# Antibody variants against a VbhA antitoxin domain

The target was an antitoxin VbhA domain-containing protein from Actinomycetes, possibly represented here by a single domain. Its site was largely helical, with a hydrophobic surface beside charged side chains.

Target sequence: MAETLDLDKRWPELFAQLDQAQHRAVMQALAASWHEGVQHTREDVENLTDYVRGAIDKDEYRRRAHAAARRGTA

The binder was an antibody Fv, with its heavy chain (HC) and light chain (LC) each numbered sequentially.

Starting design: VH: EVQLVQSGAEVKKPGESLKISCKGSGYTFTSHNIGWVRQMPGKGLEWMGYINPGNSLTRYSEKFKVQVTISADKSISTAYLQWSSLKASDTAMYYCARTAIFNGFLSGYDVWGQGTLVTVSS VL: DIVMTQTPLSLSVTPGQPASISCRSSQSVKFQLVPESLHWYLQKPGQSPQLLIYEASKRHSGVPDRFSGSGSGTDFTLKISRVEAEDVGVYYCMQDLQFPYTFGQGTKVEIK

All structures and outcomes were computed, not measured. Each variant was compared with the baseline, the best design up to that point.

## CDR-H3 and the target helices

HC Asn103→Val replaced a residue that rested against target Ala25. In this binder, the mutation reduced predicted binding. The variant could not be placed reliably on the target, so contacts offered no explanation.

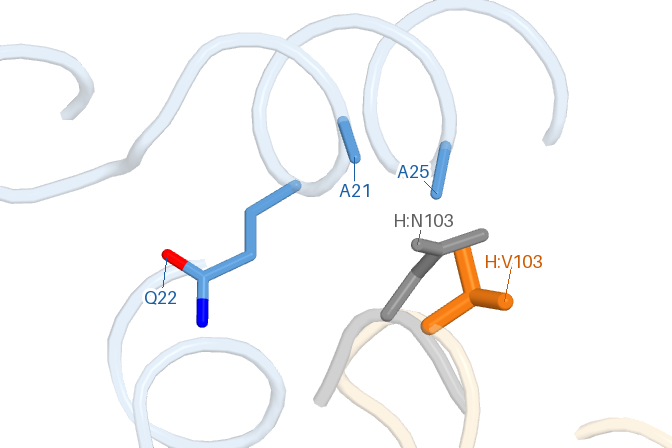
HC Asn103→Val near target Ala21, Gln22 and Ala25, with the old side chain gray, the new one orange and target residues blue. Here and below, any dashes link polar atoms that lie close in one sampled model; the text counts only contacts that most of the models share.

HC Leu106→Pro changed a residue that lay against target Tyr51 and made backbone hydrogen bonds to Tyr51 and Lys58. Computed binding was about the same, and leucine stayed. Proline kept the Tyr51 packing without either bond, suggesting that the bonds added little or that its rigidity offset their loss.

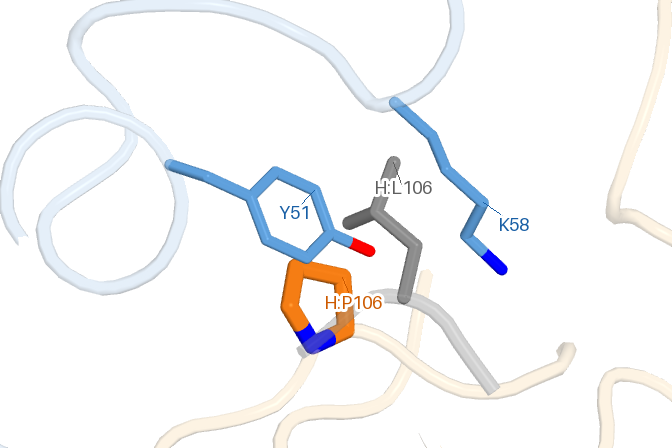
HC Leu106→Pro beside target Tyr51 and Lys58.

## The light-chain loops around target Lys58

LC Phe99→Thr, in CDR-L3, replaced a ring that only grazed target Asp59. As a result, predicted affinity was gained, and the mutation entered the baseline. Threonine packed against Asp59 and formed both side-chain and backbone hydrogen bonds with it. A small hydroxyl-bearing residue probably suited this carboxylate better than a nonpolar ring.

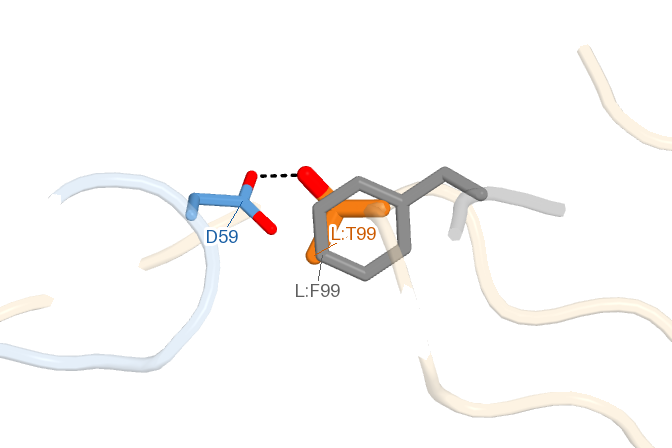
LC Phe99→Thr beside target Asp59.

LC Leu97→Tyr altered a nearby residue that leaned on target Arg62. Introducing it greatly decreased predicted affinity, and leucine was retained. Tyrosine still touched Arg62 and added a backbone hydrogen bond, but packing was lost between LC Val34 and target Lys58 and between LC Gln98 and target Arg62. The rigid ring may have displaced its neighbors.

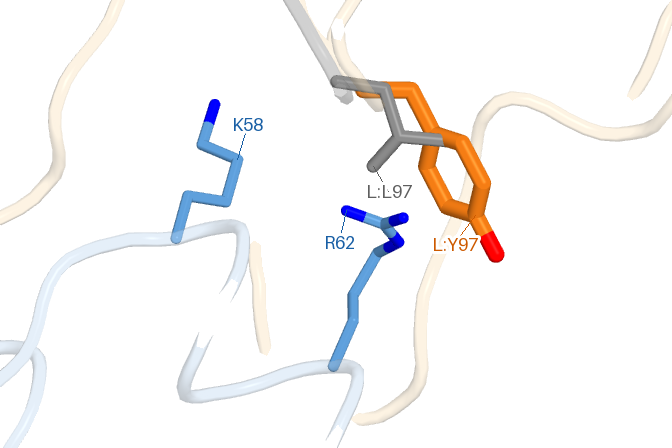
LC Leu97→Tyr with target Lys58 and Arg62.

LC Val34→Leu lengthened a CDR-L1 side chain seated among target Tyr51, Lys58 and Tyr61. Modelled engagement intensified, and the mutation was carried forward. Leucine touched the same residues, perhaps filling the space between them more fully. Elsewhere, HC Phe105 reached target Ala25, and LC Leu33 shifted from target Ala29 to Leu30.

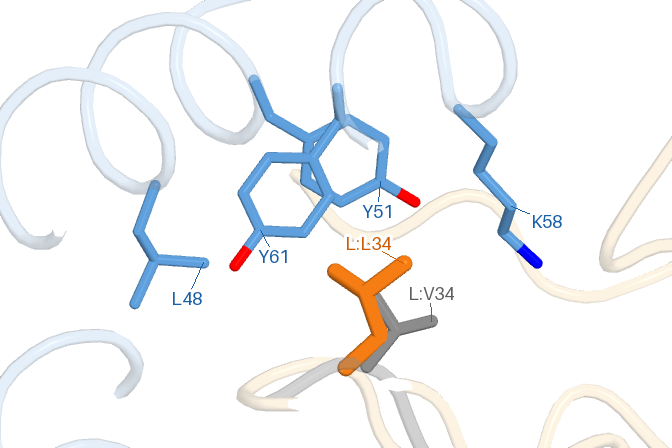
LC Val34→Leu among target Leu48, Tyr51, Lys58 and Tyr61.

## CDR-H2 and the hydrophobic surface

One variant combined HC Asn52→Tyr, HC Leu106→Pro and LC Leu33→Ile. HC Asn52 had no stable contact, HC Leu106 engaged target Tyr51 and Lys58, and LC Leu33 touched target Leu30, His40 and Leu48. The predicted consequence for complex formation was a gain, and all three mutations joined the baseline.

HC Tyr52 now lay against target Gly54, where the lack of a side chain can let a ring approach the backbone. HC Pro106 kept only the Tyr51 packing, and LC Ile33 covered target Ala29, Leu30, Ser33 and Leu48. Broader packing may have helped, but no single mutation could be credited, and proline alone had earlier made little difference.

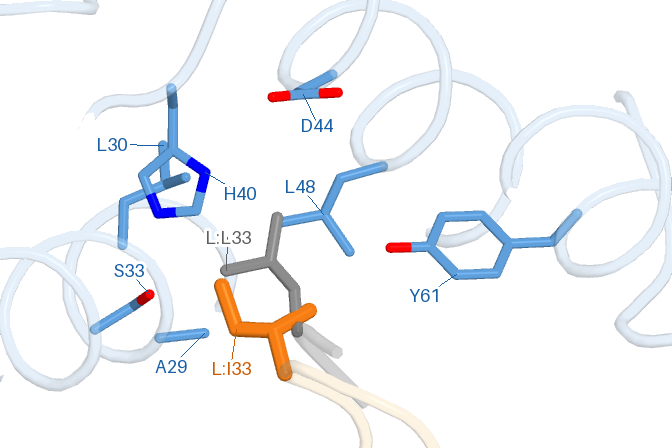
LC Leu33→Ile near target Ala29, Leu30, Ser33, His40 and Leu48.

HC Leu57→Arg put a positive charge on a CDR-H2 residue touching target Asp57. In this binder, it did not appreciably alter predicted binding and was not adopted. Arginine formed a salt bridge with Asp57, touched target Ile56 and hydrogen-bonded to the target backbone at Gly54 and Ala55. The cost of desolvating and ordering it may have cancelled those gains.

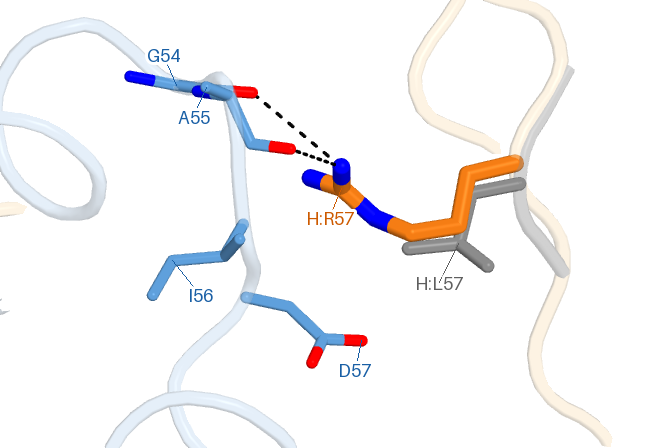
HC Leu57→Arg beside target Gly54, Ala55, Ile56 and Asp57.

HC Arg59→Lys, HC Gly104→Phe and HC Phe105→Ile were made together. The arginine had formed a salt bridge with target Asp57, the glycine had skimmed target Ala25 and Val52, and the phenylalanine had covered target Ala25, Ala29, Leu48, Tyr51 and Val52. Computed binding showed a large decrease, and the baseline stood. No dependable pose emerged. Losing the ring at 105 or crowding position 104 was a plausible cause, but the effects were not separable.

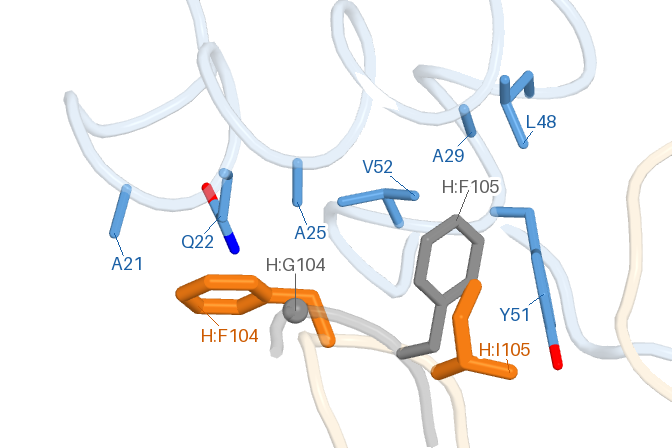
HC Phe105→Ile and HC Gly104→Phe near target Ala25, Ala29, Leu48, Tyr51 and Val52.

HC Gly104→Arg changed only the glycine, with its faint contacts to target Ala25 and Val52. Predicted affinity was lost as a result, and glycine remained. Arginine did reach target Ala21, Gln22 and Ala25, so the loop may have depended more on glycine's small size or backbone freedom than on added contact.

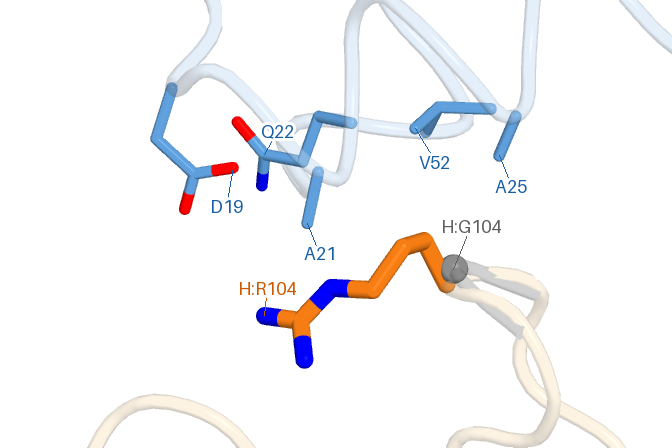
HC Gly104→Arg near target Ala21, Gln22, Ala25 and Val52.

HC Tyr52→Asn and LC Ile33→Leu restored two starting residues, alongside HC Gly54→Ala. The tyrosine had touched target Gly54, and the isoleucine target Ala29, Leu30, Ser33 and Leu48, while the binder's glycine had no regular partner. Introducing the set decreased predicted affinity, and it was dropped.

Asparagine only brushed target Gly54, alanine made no steady contact, and leucine touched just target Ala29 and His40. This was consistent with useful packing by HC Tyr52, LC Ile33 or both, although the alanine may have carried its own cost.

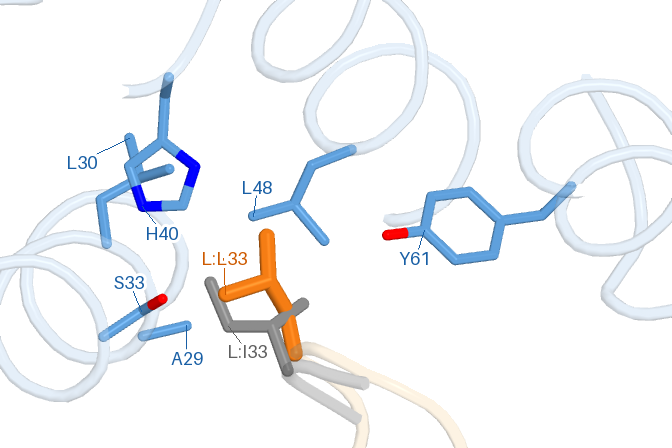
LC Ile33→Leu near target Ala29, Leu30, Ser33, His40 and Leu48.

## CDR-L1, CDR-L3 and the helical face

LC Phe31→Ser, LC Ser37→Asp and LC Asp96→Trp were combined. The phenylalanine had rested on target Tyr61, Arg62, Ala65 and His66. The other two had hydrogen-bonded to target Lys58, with the aspartate also forming a salt bridge. Modelled engagement waned sharply, and the baseline was kept.

LC Ser31 made no lasting contact, LC Asp37 took over the salt bridge, and LC Trp96 retained the backbone hydrogen bond. With Lys58 still paired, the missing ring or the bulky tryptophan seemed the likelier cause, though neither was isolated.

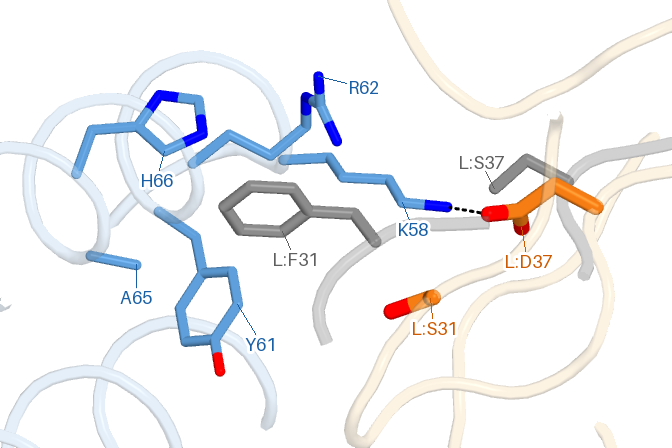
LC Phe31→Ser and LC Ser37→Asp with target Lys58, Tyr61, Arg62, Ala65 and His66.

LC Asp96→Thr removed the charge paired with target Lys58. It made essentially no difference to predicted complex formation, and aspartate stayed. Threonine preserved the backbone hydrogen bond, suggesting that the salt bridge itself was dispensable.

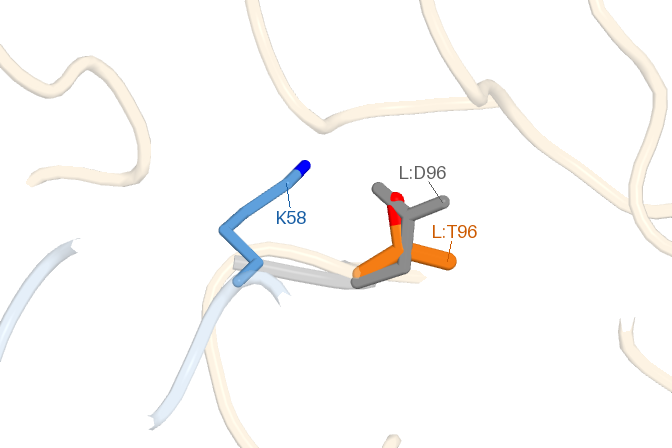
LC Asp96→Thr beside target Lys58.

HC Phe105→Val, LC Phe31→Tyr and LC Asp96→Tyr changed the residues facing, respectively, the target's hydrophobic patch around Leu48, its helix from Tyr61 to His66, and its Lys58. In this binder, they greatly reduced predicted binding and were discarded. No reliable complex was obtained. Both variants lacking HC Phe105 thus fared badly, although each carried other mutations.

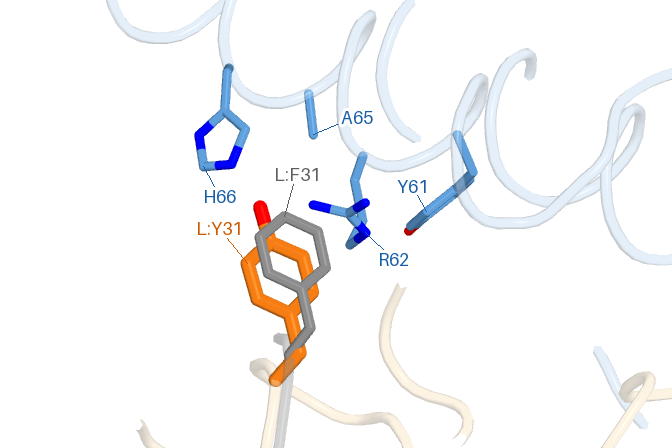
LC Phe31→Tyr near target Tyr61, Arg62, Ala65 and His66, with the variant laid onto the baseline's pose.

LC Gln98→Trp replaced an amide that both touched and hydrogen-bonded to target Arg62. The computed change in binding was a decrease, so glutamine was retained. Tryptophan kept the packing without the bond, and LC Thr99 lost its backbone hydrogen bond to target Asp59. The large ring probably disturbed this polar network.

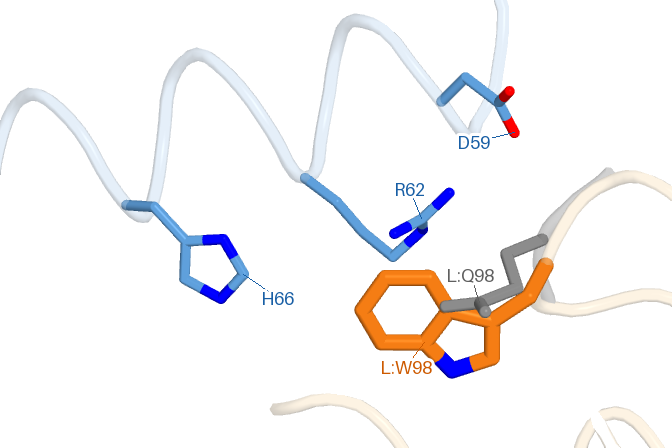
LC Gln98→Trp with target Asp59, Arg62 and His66.

LC Ile33→Tyr enlarged the residue facing target Ala29, Leu30, Ser33 and Leu48. Predicted affinity was neither clearly gained nor lost, and isoleucine remained. Tyrosine kept those contacts and added target His40, while LC Gln32 gained a hydrogen bond to target Tyr61. The position apparently had room for a ring but drew no net benefit from it.

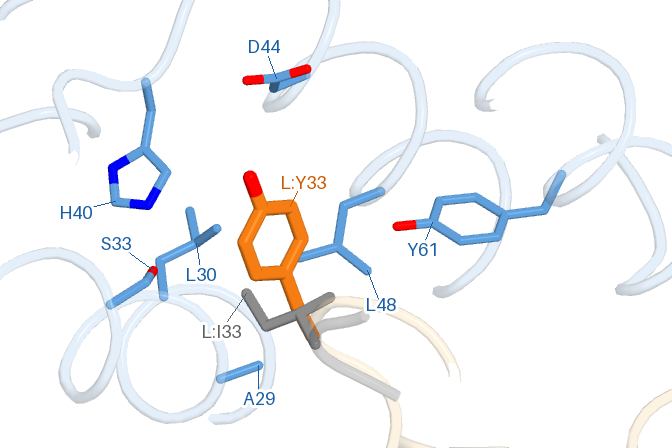
LC Ile33→Tyr near target Ala29, Leu30, Ser33, His40, Leu48 and Tyr61.

LC Leu97→Trp changed a residue that now held target Arg62 through packing and a backbone hydrogen bond. Introducing it decreased predicted affinity, and leucine stayed. Tryptophan kept both interactions and reached target Lys58, but Arg62 lost its packing with LC Phe31 and its hydrogen bond with LC Gln98. Like tyrosine here, it seemed to disrupt neighboring contacts.

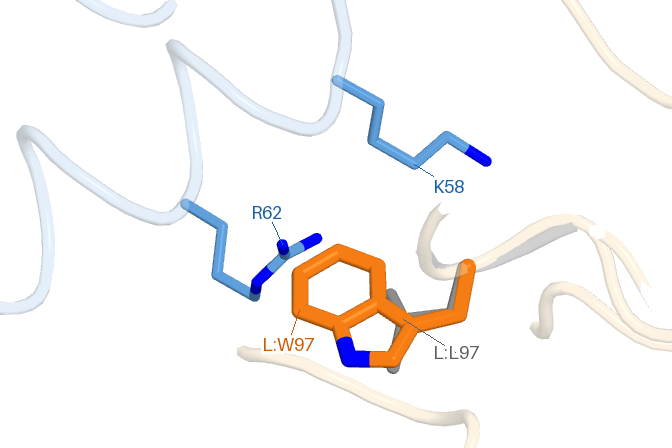
LC Leu97→Trp with target Lys58 and Arg62.

## The whole interface

The best design carried HC Asn52→Tyr, HC Leu106→Pro, LC Leu33→Ile, LC Val34→Leu and LC Phe99→Thr. Its predicted binding was far better than that of the start, and its interface was modelled with confidence.

Final design: VH: EVQLVQSGAEVKKPGESLKISCKGSGYTFTSHNIGWVRQMPGKGLEWMGYIYPGNSLTRYSEKFKVQVTISADKSISTAYLQWSSLKASDTAMYYCARTAIFNGFPSGYDVWGQGTLVTVSS VL: DIVMTQTPLSLSVTPGQPASISCRSSQSVKFQILPESLHWYLQKPGQSPQLLIYEASKRHSGVPDRFSGSGSGTDFTLKISRVEAEDVGVYYCMQDLQTPYTFGQGTKVEIK

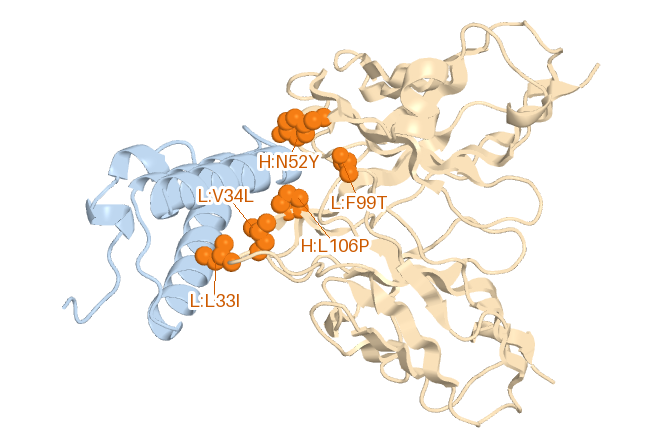
The final complex, with the target pale blue, the binder pale orange and side chains that differ from the start as orange spheres.

The predictions favored hydrophobic coverage of the target helices: HC Phe105 over Leu48, Tyr51 and Val52, LC Phe31 along Tyr61 to His66, and leucine rather than valine at LC 34. Isoleucine and tyrosine served about equally at LC 33. Support for the two phenylalanines, and for HC Tyr52 against target Gly54, came only from contacts and combined mutations.

Around the target's charges, the predictions favored compact polar partners, notably LC Thr99 for Asp59 and LC Gln98 for Arg62, with aliphatic LC Leu97 alongside. LC Ser37 and Asp96 met target Lys58, and HC Tyr50 and Arg59 met target Asp57, although adding a salt bridge at HC 57 or removing one at LC 96 changed little. The predictions disfavored aromatic rings at LC 97 to 99, valine in place of HC Asn103, and a large side chain in place of HC Gly104.